A Nanobody Against a DsbD-Type Domain

An arginine on one of the target's loops offers a binder both a positive charge and a long hydrocarbon stem. It belongs to a site of loops and strands on a thiol:disulfide interchange protein DsbD N-terminal domain-containing protein from an Acidobacteriota bacterium. All structures here were computed, and the effect of each substitution was inferred from modelling, not measured.

The target, possibly a single domain of the protein: MATAVSAQTGPAHILQLQTHSKPWAAGASGLVNMNLVIKDGFKIPKRPLPKIQIDSAPNFEIKGELNFIEEGRGNDPEYFNSFKPLALQVRAADSAKPGRYSLGGKFVYFYCSDKEKYCSRAVENVEIPIEILAKK

The starting nanobody, numbered sequentially along its chain like the target: QVQLQESGGGLVQAGGSLRLSCAASGSISRASVLGWYRQAPGKEREFVAAILFRRYLVYADSVKGRFTISRDNAKNTVYLQMNSLKPEDTAVYYCAVEFSSGGNSEYWGQGTQVTVSS

That arginine, target Arg47, formed salt bridges with Glu98 and Glu106 in the nanobody's CDR3 loop, while nearby target Glu78 accepted hydrogen bonds from binder Ser32 and Ser100. CDR2 lay across the target's loops and the strands bearing Phe110 and Cys119. Each candidate was compared with its parent, the best design up to that point.

Leu52Phe was tried, and predicted binding fell sharply. In CDR2, the leucine had nestled against target Pro48, Phe110 and Cys119. The phenylalanine reached Pro45 but left Cys119, and elsewhere binder Val33 lost Pro48 and Ser100 lost its hydrogen bond. A rigid ring probably disturbed the fit of its neighbours.

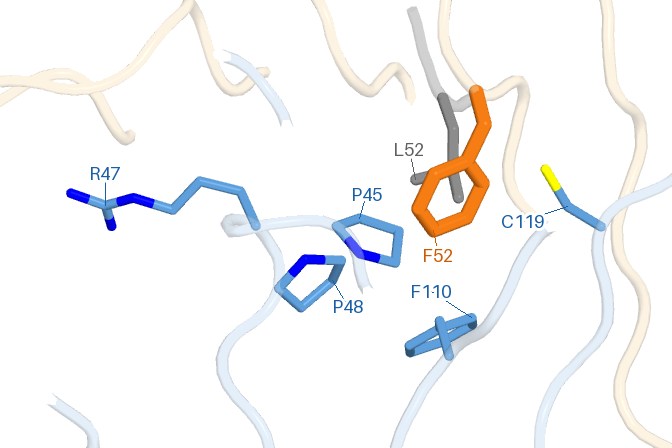
Leu52Phe, with the old side chain in gray, the new one in orange and target residues, including Pro45, Pro48, Phe110 and Cys119, in blue. Here and below, any dashes link polar atoms that lie close in one sampled model; the description keeps to bonds found in a majority of the models.

Val58Tyr is worth a look because it severely impaired modelled binding. This CDR2 valine had rested on target Phe110, Cys119 and Ser120, whereas the tyrosine candidate could not be placed reliably on the target. A large ring may have found no room against the strands.

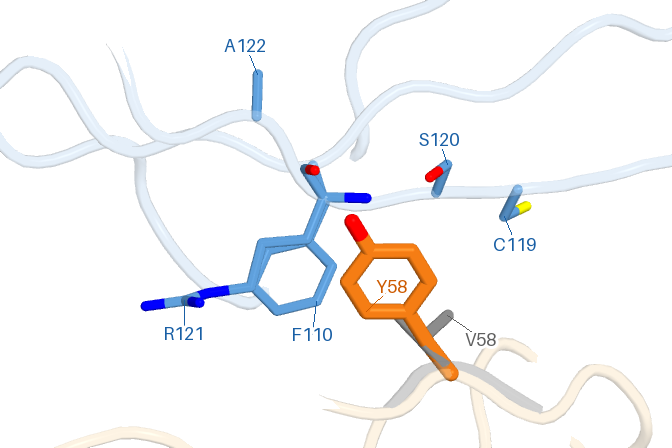
Val58Tyr laid onto the parent's pose, near target Phe110, Cys119, Ser120 and Arg121.

With Gly103Asp, predicted binding stayed about where it was. Neither residue at this CDR3 position made lasting contact with the target, so the new charge had no evident partner. The hydrogen bond from binder Ser100 to target Glu78 disappeared, which suggested that it contributed little.

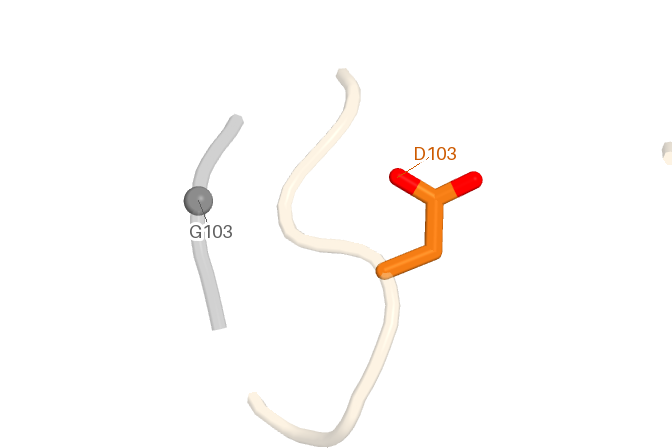
Gly103Asp, with the parent laid onto the new pose and no target residue close enough to draw.

Phe53Tyr was tried, and binding dropped steeply in the model. The CDR2 phenylalanine had lain against target Pro45, Glu78 and Tyr79, but with tyrosine no dependable pose emerged. Tyrosine adds only a hydroxyl, which may have crowded the site or been buried without a partner.

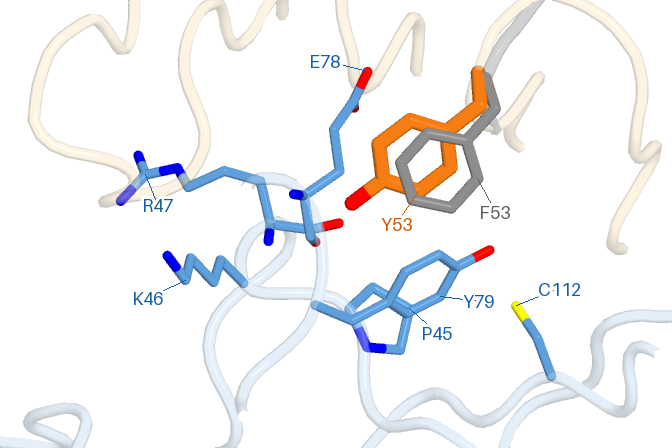
Phe53Tyr laid onto the parent's pose, near target Pro45, Glu78 and Tyr79.

Phe53Asp deserves attention because it greatly weakened predicted binding and left the binder's placement uncertain. A short, charged side chain would be a poor substitute for the ring's nonpolar contact with target Pro45 and Tyr79, and it might also be repelled by Glu78.

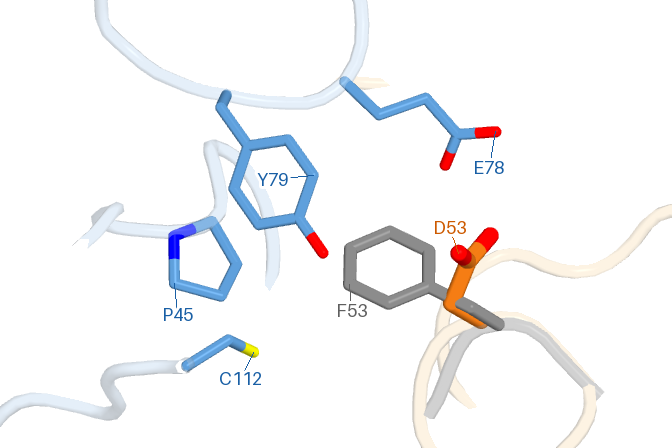
Phe53Asp laid onto the parent's pose, near target Pro45, Glu78 and Tyr79.

What happened with Val58Ile was that computed binding went far down. The valine's contacts with target Phe110, Cys119 and Ser120 gave way to an unreliable pose. Isoleucine is just one carbon larger and equally nonpolar, so the result pointed to a very tight space.

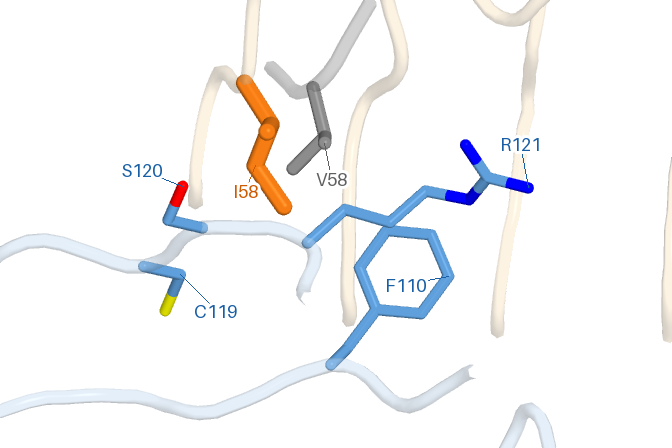
Val58Ile beside target Phe110, Cys119, Ser120 and Arg121.

Glu106Asp was tried, and predicted binding declined heavily. The CDR3 glutamate had formed a salt bridge with target Arg47, while the aspartate candidate settled into no convincing complex. Aspartate keeps the charge but is one methylene shorter, so reach may have been the difficulty.

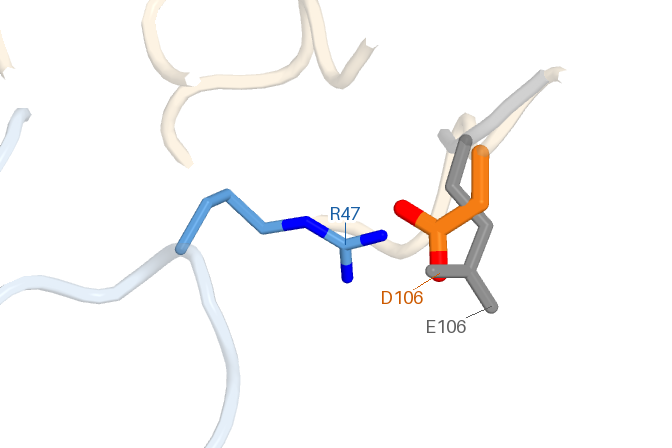
Glu106Asp laid onto the parent's pose, with target Arg47.

Phe53Gly merits a look because it cut modelled binding drastically, with no trustworthy pose. Glycine removed the side chain that had met target Pro45, Glu78 and Tyr79, and could also have loosened CDR2. Since it added neither bulk nor charge, the position seemed to need nonpolar material of its own.

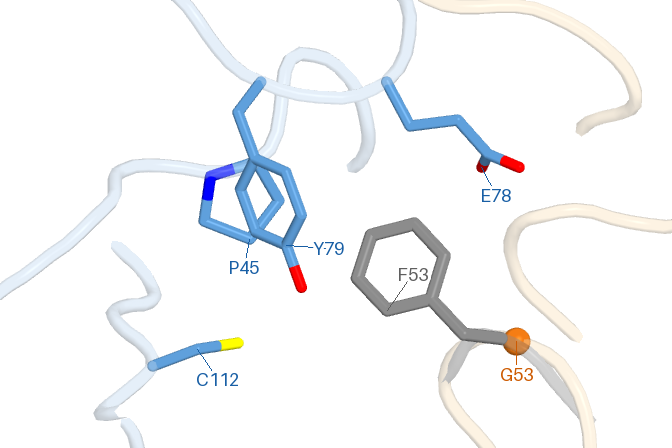
Phe53Gly laid onto the parent's pose, near target Pro45, Glu78 and Tyr79.

With Ser100His, predicted binding stayed put. In CDR3, the serine's hydrogen bond to target Glu78 was exchanged for a ring resting against Pro77 and Glu78. The trade appeared roughly even, and the parent was retained.

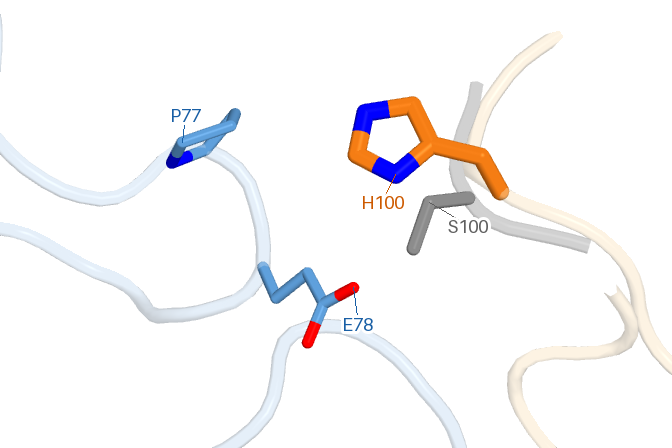
Ser100His beside target Pro77 and Glu78.

Leu52Tyr was tried, and binding fell a long way according to the model. Where leucine had fitted among target Pro48, Phe110 and Cys119, tyrosine yielded no credible arrangement. Together with the phenylalanine result, this suggested that the space suited a branched aliphatic chain better than an aromatic ring.

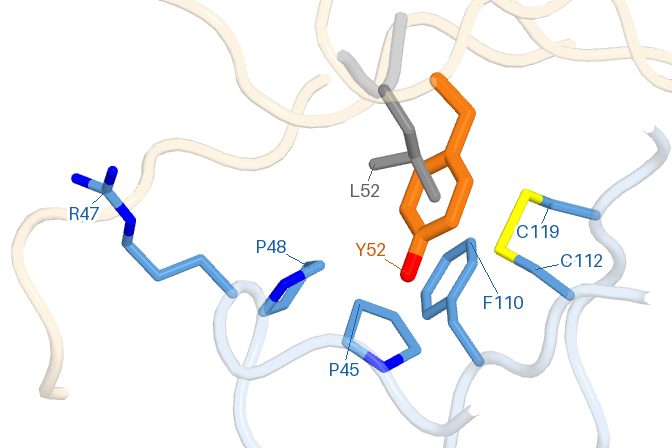
Leu52Tyr among target Pro45, Pro48, Phe110 and Cys119.

Ser100Val is worth a look because it improved predicted binding. The hydrogen bond to target Glu78 was replaced by close contact with Lys46, Arg47 and Glu78. Those residues are charged at their tips but have hydrocarbon stems, which a compact nonpolar group can cover, perhaps more snugly than histidine fitted beside Pro77. This candidate became the parent.

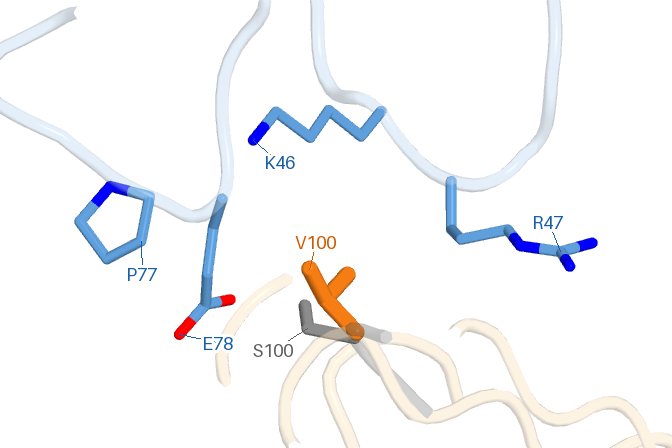
Ser100Val among target Lys46, Arg47, Pro77 and Glu78.

What happened with Tyr56Trp, made on the Val100 parent, was that computed binding hardly moved. At this CDR2 position both rings lay along target Lys117, Tyr118 and Cys119. The strand apparently accepted either broad, flat side chain, and the tyrosine was kept.

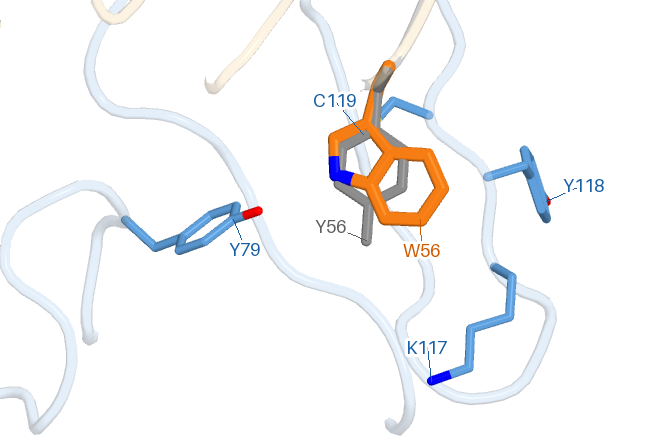
Tyr56Trp beside target Lys117, Tyr118 and Cys119.

Val58Thr was tried, and predicted binding dropped greatly, leaving the pose in doubt. Threonine has nearly the shape of valine but puts a hydroxyl in place of a methyl, probably a poor match for the surface around target Phe110 and Cys119. With the tyrosine and isoleucine results, this implied that both size and nonpolar character mattered.

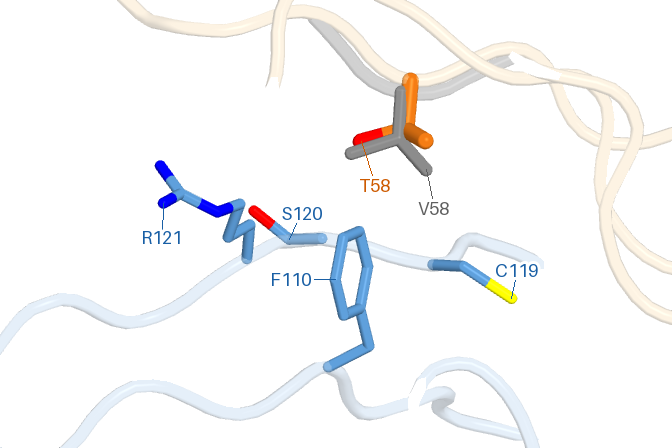
Val58Thr laid onto the parent's pose, near target Phe110, Cys119 and Ser120.

Tyr56Met is of interest because it badly impaired modelled binding. The methionine kept target Cys119 but left Lys117 and Tyr118 for Pro45, Tyr79 and Cys112, and the binder shifted. Binder Leu52 exchanged Cys119 for Pro45 and Pro48, and Phe53 reached Arg47, but Ser32 lost its hydrogen bond to Glu78 and Val33 lost Arg47. An aromatic ring here may have held the binder in register along the strand, as a flexible chain could not.

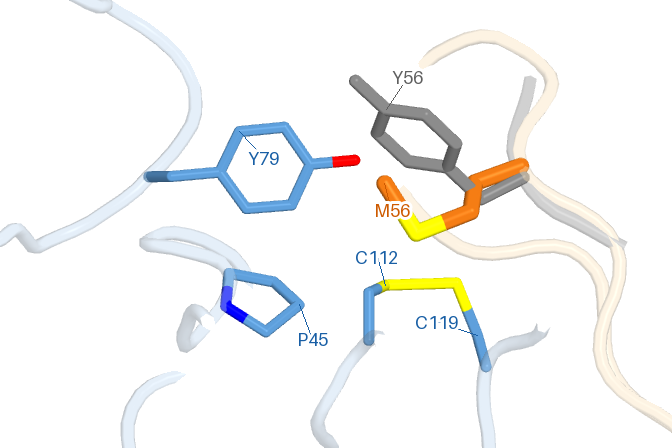
Tyr56Met, with the parent laid onto the new pose, near target Pro45, Tyr79, Cys112 and Cys119.

With Phe99Arg, predicted binding was essentially unchanged. Both side chains at this CDR3 position only grazed target Arg47, which probably explains why so large a chemical change had so little effect. The parent was kept.

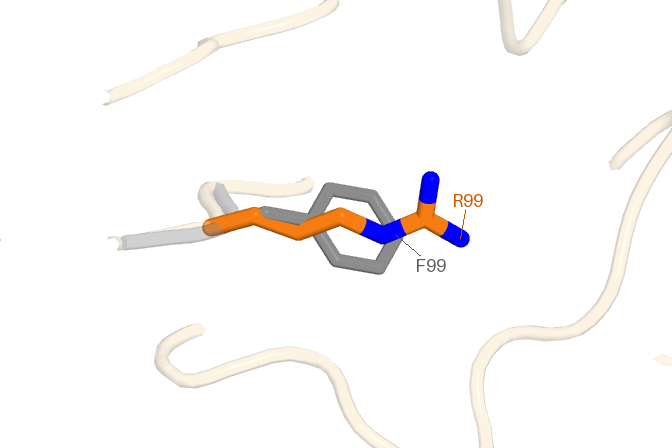
Phe99Arg, with no target residue close enough to draw.

Phe53Leu was tried, and binding rose in the model. Leucine stayed against target Glu78 and Tyr79 while letting go of Pro45. Binder Leu52 and Glu98 gained contact with Pro48, although Leu52 left Cys119 and Val100 left Arg47. Unlike tyrosine, aspartate or glycine, leucine offered a substantial, wholly nonpolar side chain, and being smaller than phenylalanine it may have let the loops settle better. This candidate, carrying Leu53 and Val100, became the parent.

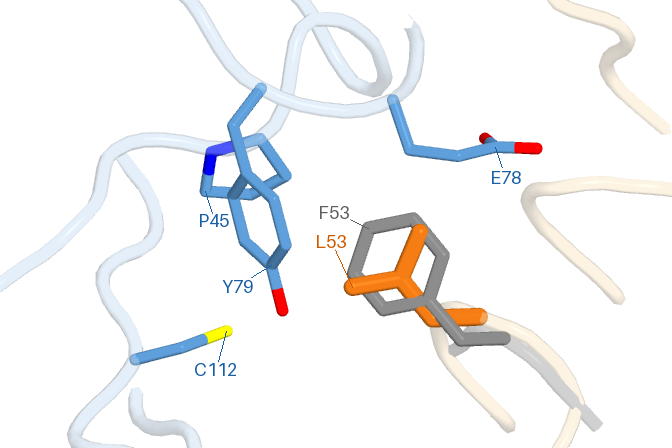
Phe53Leu beside target Pro45, Glu78 and Tyr79.

Glu98Asp is worth a look because it left predicted binding much the same. The shorter CDR3 acid kept its contact and salt bridge with target Arg47 but no longer touched Pro48. Binder Val58 gained Arg121 and Val100 regained Arg47, while Leu52 lost Pro48 and Glu106 lost its salt bridge. That last loss, with no overall penalty, cautioned against blaming the Glu106Asp result on the bridge alone. The substitution was not carried forward.

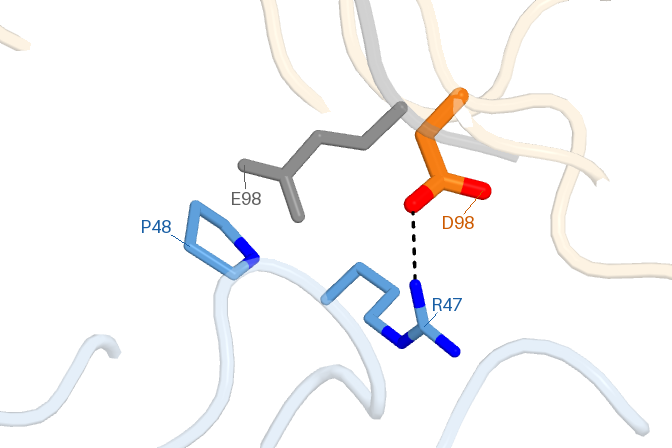
Glu98Asp beside target Arg47 and Pro48.

The best design overall was Phe53Leu/Ser100Val, which had a confidently modelled interface and far better predicted binding than the starting nanobody.

Its sequence: QVQLQESGGGLVQAGGSLRLSCAASGSISRASVLGWYRQAPGKEREFVAAILLRRYLVYADSVKGRFTISRDNAKNTVYLQMNSLKPEDTAVYYCAVEFVSGGNSEYWGQGTQVTVSS

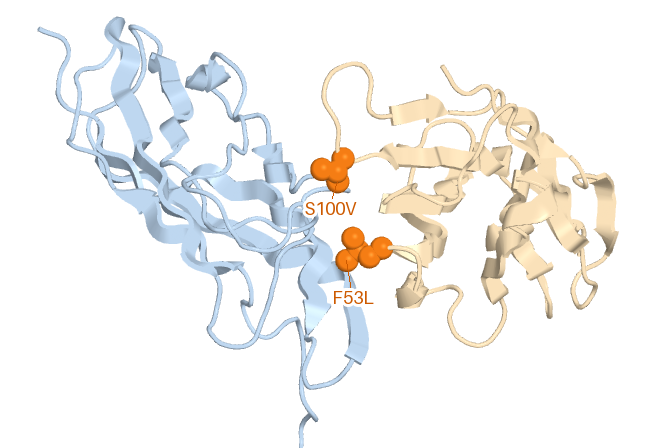
The final complex, with the target in pale blue, the binder in pale orange and the side chains from Phe53Leu/Ser100Val as orange spheres.

For this target, the predictions favored closely fitted nonpolar side chains flanked by charge pairs. In CDR2 they favored leucine at binder position 52 against target Pro48 and Phe110, leucine at 53 against Glu78 and Tyr79, tyrosine or tryptophan at 56 along Lys117 to Cys119, and valine at 58 over Phe110, Cys119 and Ser120. In CDR3 they favored valine at 100 beside Lys46 and Glu78, with glutamate or aspartate at 98 and glutamate at 106 facing Arg47. Other binder residues completed the final interface but were never varied: Val33 met Arg47 and Pro48, framework Phe47 met Phe110 and Arg121, and Ser32 and Arg54 engaged Glu78 through a hydrogen bond and a salt bridge, respectively.

The predictions argued against aromatic rings at binder position 52, a polar or missing side chain at 53, methionine at 56, anything larger or more polar than valine at 58, and a shortened acid at 106. Positions 99 and 103, at or beyond the edge of the interface, tolerated the substitutions tried but offered no predicted gain.